The target is the tail terminator from an unclassified Caudoviricetes phage.

Target sequence: MTYVGPPLPLLSSDVRAWLAAQFTAPEFQGVVFEQGPEPSKYPGRIVLVTPSQGGGLTAEFMFDQPSFQIHVIGEQSRDRRVNAAAEAAERLIYQVDRAILTAVWPQEIAGHHVTHMQRFGSGPSPLPTDSAGRAHFVATYLAEAESGYAR

Starting binder sequence: SKERAERSKRLIKTLKKFRGVDHPVVKFLAPSPAAMKRRVPVFVRQVDRFGLEDDLDALLAAADAGDKDEGLRLLDALVDKIHEKFAEAHRQ

Structure prediction before any mutation:
Amino acid sequence: MTYVGPPLPLLSSDVRAWLAAQFTAPEFQGVVFEQGPEPSKYPGRIVLVTPSQGGGLTAEFMFDQPSFQIHVIGEQSRDRRVNAAAEAAERLIYQVDRAILTAVWPQEIAGHHVTHMQRFGSGPSPLPTDSAGRAHFVATYLAEAESGYAR
Amino acid sequence: SKERAERSKRLIKTLKKFRGVDHPVVKFLAPSPAAMKRRVPVFVRQVDRFGLEDDLDALLAAADAGDKDEGLRLLDALVDKIHEKFAEAHRQ
Repeated sequence: MTYVGPPLPLLSSDVRAWLAAQFTAPEFQGVVFEQGPEPSKYPGRIVLVTPSQGGGLTAEFMFDQPSFQIHVIGEQSRDRRVNAAAEAAERLIYQVDRAILTAVWPQEIAGHHVTHMQRFGSGPSPLPTDSAGRAHFVATYLAEAESGYAR
Repeated sequence: SKERAERSKRLIKTLKKFRGVDHPVVKFLAPSPAAMKRRVPVFVRQVDRFGLEDDLDALLAAADAGDKDEGLRLLDALVDKIHEKFAEAHRQ
């Protein structure tokens, strides 16, 4: 069964998969990319891609501008490694930020003709640590894609 | 295609003539030279997919002739037709 309703925009799960495919070098071993709730028991670094407010159809239905958030959650750490874990998390969200900002456009992502992505706001920012004391960084991005509507 | 590339070049020239005009599509397509280069080819491709290339050609011809008011009127008409095409697709 395939979806037969109105064209959908690029989804957060599509962005997750697109990022995950780029972060395969050995230095990213153990980084998990998810689009749902934070994996509660995973001790390593986590990249979450979630939908954000704003965006949508624009330019009179010819473009989609969906927005999404990237959350980076640092690895669990012991006392002396807390600063190193936080620094690694900060490095990772900036590595993701750079991957988005330096990507070559246009390209196809999950069947969408994506023409651009940009920061939506000020870029990577820290948030309070999670309940396990892990570092947490967030950034918001706006994608721009050709709408799926066609004659 | 070569026709789409030519229409894109003409539309870029047209949008430069419309600089400063308070129109949502003009403001979206031409907020900067870099954005214009990215967005204009996509806009032209989408107009083509909607089957509205003759309407775009009329707009471009008016702009080429220096008739800015007619060009903007034709842009409004083109947008109205795009809205109709999108509404038809969603009903089916």

All structures and binding outcomes here come from computed models of the complex, not from measurements.

## Mutant 1

If you tried P24I+R39A+F86W in the binder, what would you anticipate? A predicted decline relative to the parent sequence, meaning the best design so far. No reliable bound arrangement emerges. In the parent, binder P24 grazes target E60, and F86 rests on target F61 and Y149. Binder R39, in helix 3, lies against target F63 and forms a salt bridge with E144. Alanine cannot make that bridge, though the other substitutions may share the blame.

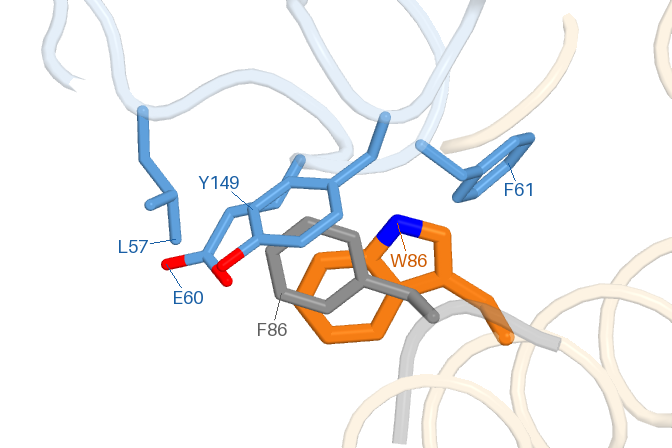
F86W near target F61 and Y149, with the old side chain gray, the new one orange and target residues blue. Here and below, any dashes link polar atoms that lie close in one sampled model; the text follows the consensus of the predictions, so the two can differ.

## Mutant 2

Would F86M strengthen the binder's grip? No, predicted binding stays roughly where it was. This helix 5 position keeps its contact with target Y149 and trades F61 for M62, suggesting that a flexible hydrophobic chain can stand in for the ring.

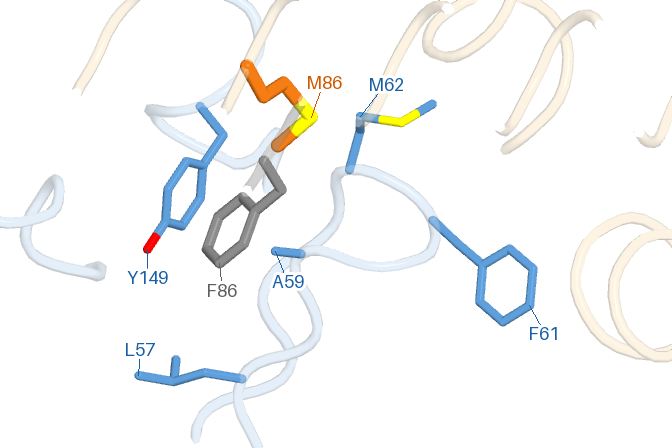
F86M with target F61, M62 and Y149.

## Mutant 3

How does F86L compare with the parent sequence? It is predicted to bind about as well. Leucine meets target F61 and Y149 just as phenylalanine does, so aromaticity again seems dispensable here.

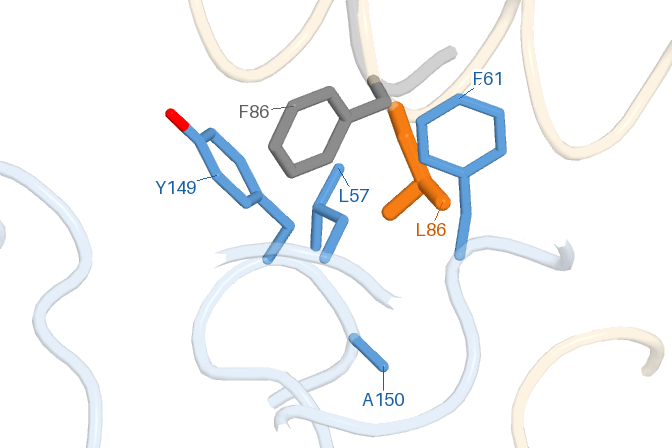
F86L with target F61 and Y149.

## Mutant 4

Suppose your budget covers only improvements. Does V25Y+R49N+H83V qualify? It doesn't; computed binding is flat. Binder V25 only brushes target E60, and tyrosine finds no lasting partner. N49 replaces a salt bridge to target E146 with a hydrogen bond to the A150 backbone, while V83 touches E60 without histidine's hydrogen bond. The binder shifts, bringing its F28 onto target M62 and its F86 onto A150, which may offset the losses.

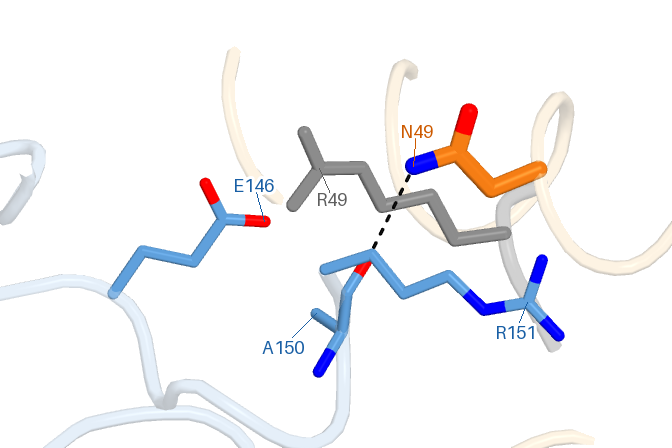
R49N with target E146, A150 and R151.

## Mutant 5

What would you expect from F28P+R39Y+R45H? Weaker predicted binding, with no dependable placement on the target. The binder loses the F28 ring that covers target A59 and F63, along with the arginines that pair with target E144 and E146. Proline may also distort helix 2. Any of these could be responsible.

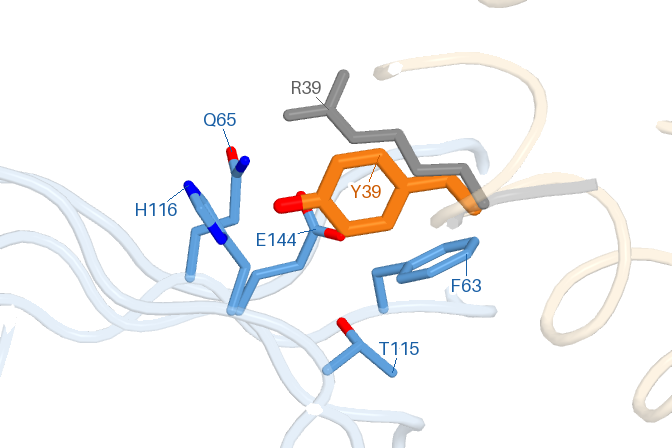
R39Y, laid onto the parent's pose, near target F63 and E144.

## Mutant 6

Does H83F tighten the hold on the target? No, the prediction is about level. Histidine's hydrogen bond to target E60 disappears, and phenylalanine only skims M62. As the binder repositions, its Q46 loses a hydrogen bond to the target M62 backbone, but R45 and Q46 both gain bonds to the A150 backbone. The E60 bond appears replaceable.

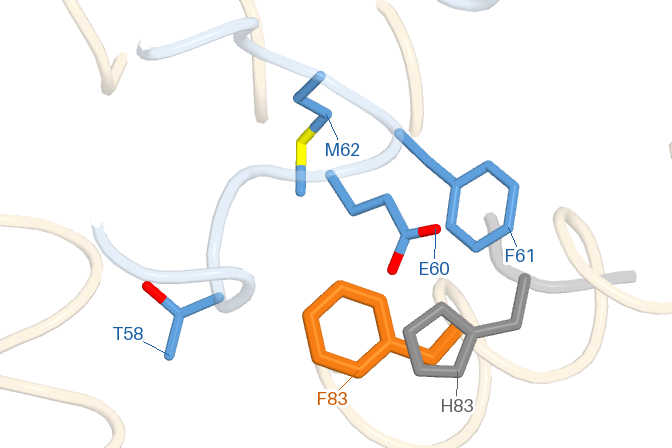
H83F with target E60, F61 and M62.

## Mutant 7

How does R38K+R39T+I82L bind relative to the parent sequence? More weakly, by prediction, and without a trustworthy pose. In the parent, binder R38 leans on target H116, R39 pairs with E144, and I82 contacts M62. Lysine and leucine are conservative replacements, whereas threonine gives up both reach and charge. That makes R39T a suspect, but it is not tested alone.

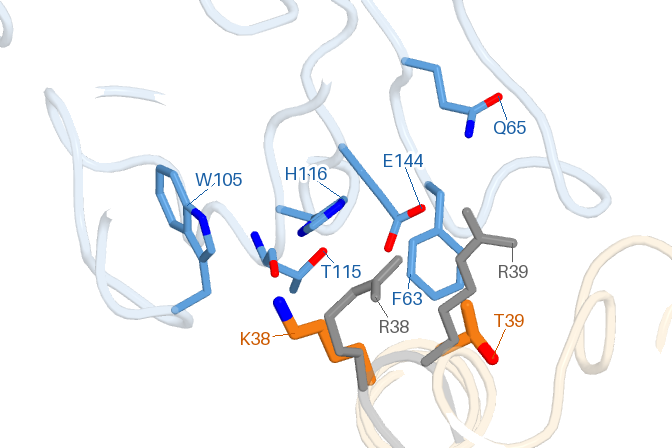
R38K+R39T, laid onto the parent's pose, near target F63, H116 and E144.

## Mutant 8

If only gains are worth funding, does F28W+L29Y+Q46K make the cut? It does; predicted binding rises, and this becomes the parent sequence. In helix 2, W28 spreads over target T58, F61, F63 and Q65, where phenylalanine reached A59 and F63. L29 had no stable contact, but Y29 lies against target F61 and F63 and hydrogen-bonds to the F61 backbone.

In helix 3, K46 gives up glutamine's hydrogen bond to the target M62 backbone, still touches M62, and adds a salt bridge to E146. Large rings plausibly suit the aromatic loop, and a positive charge the acidic strand, but the credit belongs to the set.

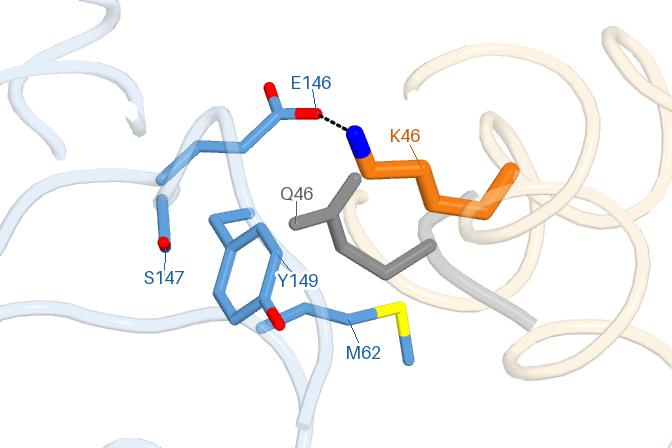
Q46K with target M62, E146 and S147.

## Mutant 9

What outcome would you anticipate for H83M? A predicted improvement, which is carried forward. In the current parent, binder H83 no longer contacts the target consistently, while methionine settles against target M62. Valine and phenylalanine brought no gain on the earlier parent, so methionine's flexible reach, or its new surroundings, may matter more than hydrophobicity alone.

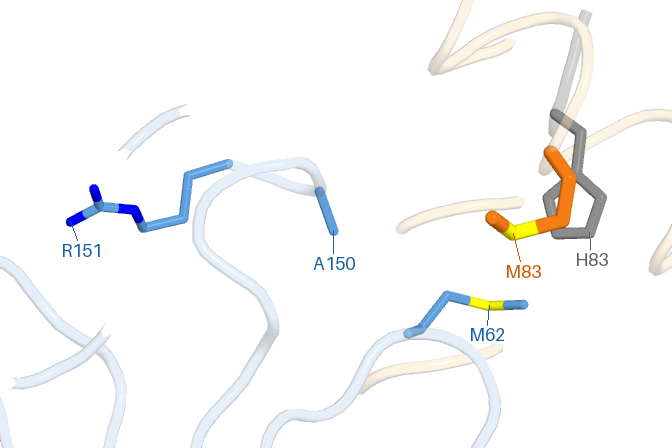
H83M with target M62, A150 and R151.

## Mutant 10

Would R38V strengthen binding? No, it is predicted to weaken it greatly, leaving no convincing bound pose. Binder R38 now stretches along target T115 and H116 and forms a salt bridge with E144. Short, neutral valine is unlikely to replace either role. As a lone substitution, it shows how heavily the modelled complex depends on this arginine.

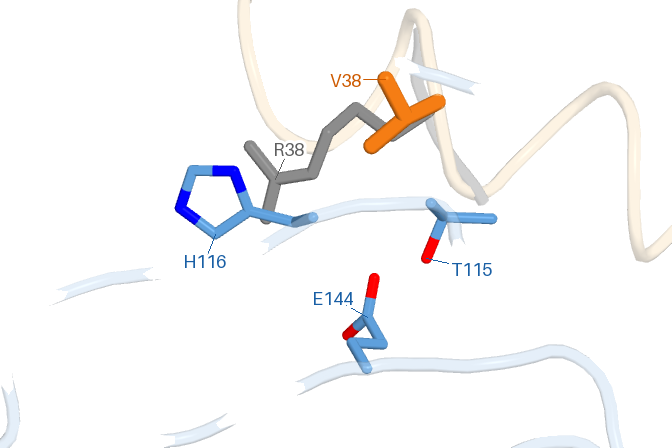
R38V with target T115, H116 and E144.

## Mutant 11

Where does W28L stand against the parent sequence? It is predicted to bind far more weakly. Tryptophan covers target F63 and Q65, whereas leucine meets only E60. Binder P24 and V25 also lose target F61, and Y29 loses its hydrogen bond to that residue's backbone. Binder M83 picks up F61, evidently without compensating. The broad ring probably helps seat helix 2 as a whole.

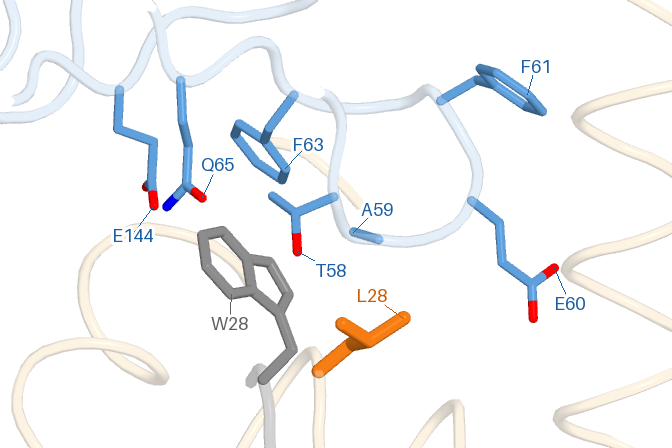
W28L with target E60, F61, F63 and Q65.

## Mutant 12

With a budget for improvements only, would you make S8T+F86M+A89E? Yes; computed binding goes up, and it becomes the parent sequence. Binder positions 8 and 89 have no persistent target contact before or after. M86 keeps target Y149 and A150 and exchanges M62 for G148. Binder V79 gains target M62, M83 gains A150, and K46 moves its hydrogen bond from the A150 backbone to that of S147. F86M alone was neutral earlier, and these contacts do not reveal which substitution helps.

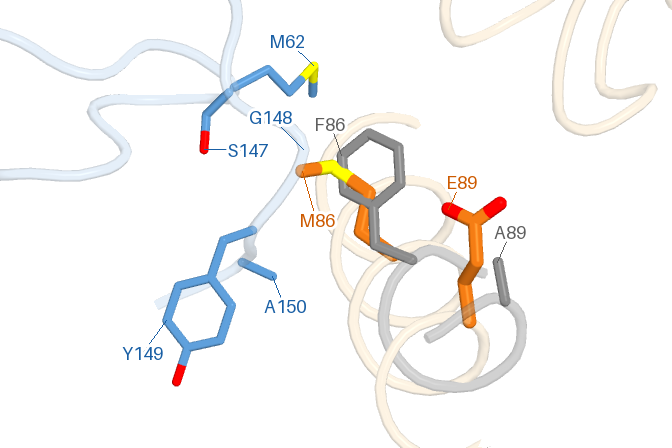
F86M+A89E with target M62, G148, Y149 and A150.

## Mutant 13

What should P24S do to binding? Essentially nothing, according to the prediction, so proline stays. Both side chains touch target F61, suggesting that this helix 2 position does not need proline's ring. Binder H90 loses its contact with target Y149 at little apparent cost.

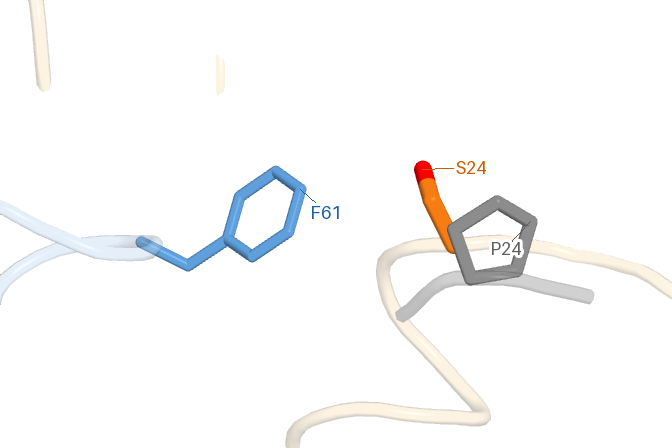
P24S with target F61.

## Mutant 14

Would R39V+M86F+H90I firm up the grip? No, predicted binding falls sharply, and the binder finds no reliable position. Valine cannot keep R39's salt bridge to target E144. Phenylalanine replaces the M86 lying along target G148 to A150, and isoleucine cannot reproduce H90's side-chain hydrogen bond to the G148 backbone. Every mutant lacking R39 has fared worse, though always with other substitutions present.

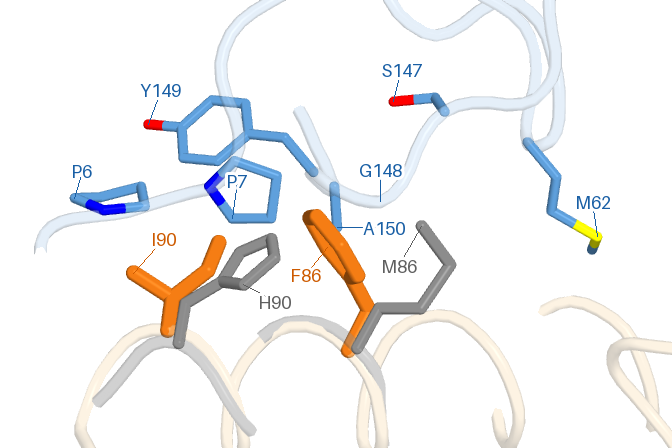
M86F+H90I, laid onto the parent's pose, near target P7, G148 and Y149.

## Mutant 15

How does H90D compare with the parent sequence? It is predicted to bind more tightly and is kept. Near the end of helix 5, histidine touches target P7 and Y149 and hydrogen-bonds to the G148 backbone. Aspartate instead meets P6 and forms a salt bridge with R151. Elsewhere, binder R38 trades its bridge to target E144 for a hydrogen bond to the T115 backbone, and binder R49 comes close to the like-charged R151. A short polar side chain may fit better beside the target's tail.

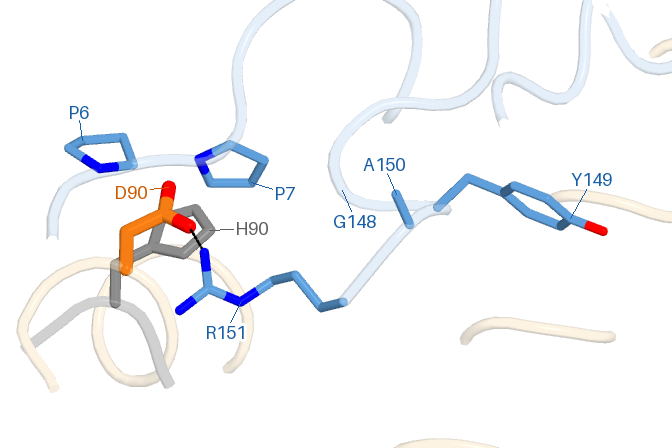
H90D with target P6, P7, G148 and R151.

## Mutant 16

Does P24I+R38F+R45L earn a place among the improvements? It doesn't; predicted binding drops steeply, with no credible pose. In the parent, binder P24 touches target F61, R38 engages T115 and H116, and R45 hydrogen-bonds to H113 and pairs with E146. Hydrophobic replacements cannot supply the arginines' polar bonds. The result agrees with R38V, although it does not isolate R38F.

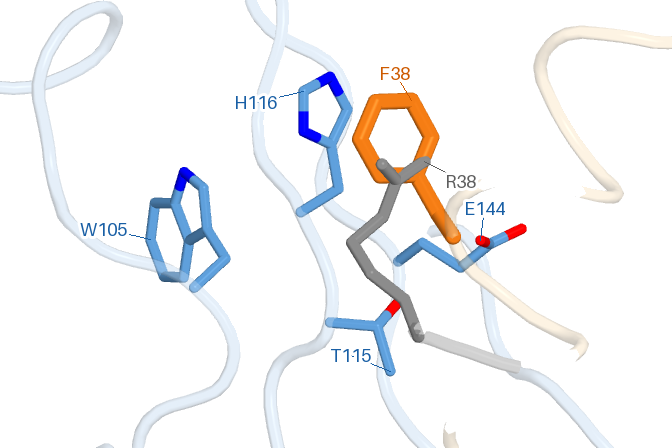
R38F with target T115, H116 and E144.

## Mutant 17

If you tried D90N, what would you anticipate? Almost no predicted change, so aspartate stays. Asparagine loses the salt bridge to target R151 but hydrogen-bonds to the G148 and A150 backbones and rests on Y149. Binder R38 also regains its bridge to target E144. Negative charge thus seems optional at position 90 when a similarly small side chain makes other polar contacts.

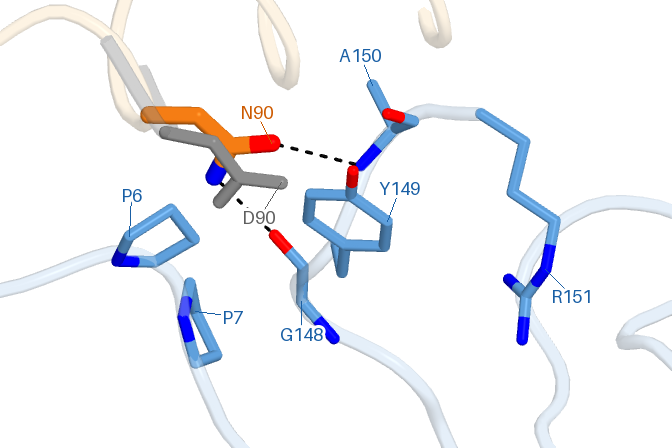
D90N with target G148, Y149, A150 and R151.

## The resulting design

The best design is mutant 15, carrying S8T+F28W+L29Y+Q46K+H83M+F86M+A89E+H90D. It is predicted to bind far better than the start, with a confidently modelled interface.

Final binder sequence: SKERAERTKRLIKTLKKFRGVDHPVVKWYAPSPAAMKRRVPVFVRKVDRFGLEDDLDALLAAADAGDKDEGLRLLDALVDKIMEKMAEEDRQ

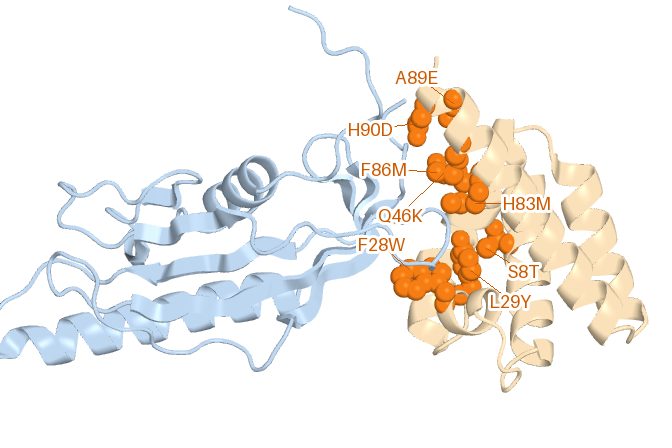
The whole final complex, with the target pale blue, the binder pale orange and side chains that differ from the start as orange spheres.

## What the predictions favor

On the target loop from E60 to Q65, the predictions favor large aromatics from binder helix 2: W28, accompanied by Y29 with its hydrogen bond to the target backbone. Target F61 and M62 also take hydrophobic side chains from binder F43, V79, I82, M83 and M86. Methionine helps at position 83, while position 86 tolerates phenylalanine, leucine or methionine in the starting design.

Along the target strands, they favor long, positive side chains from binder helix 3. R38 lies on target T115 and H116, R39 pairs with E144, and R45 and K46 pair with E146. Near the target's tail, binder position 90 does well with aspartate or asparagine, and binder E89 pairs with target R151 in the final model.

The clearest things to avoid are shrinking W28 to leucine and making R38 hydrophobic. Replacing R39 or R45 also looks risky, although that evidence comes only from combined substitutions.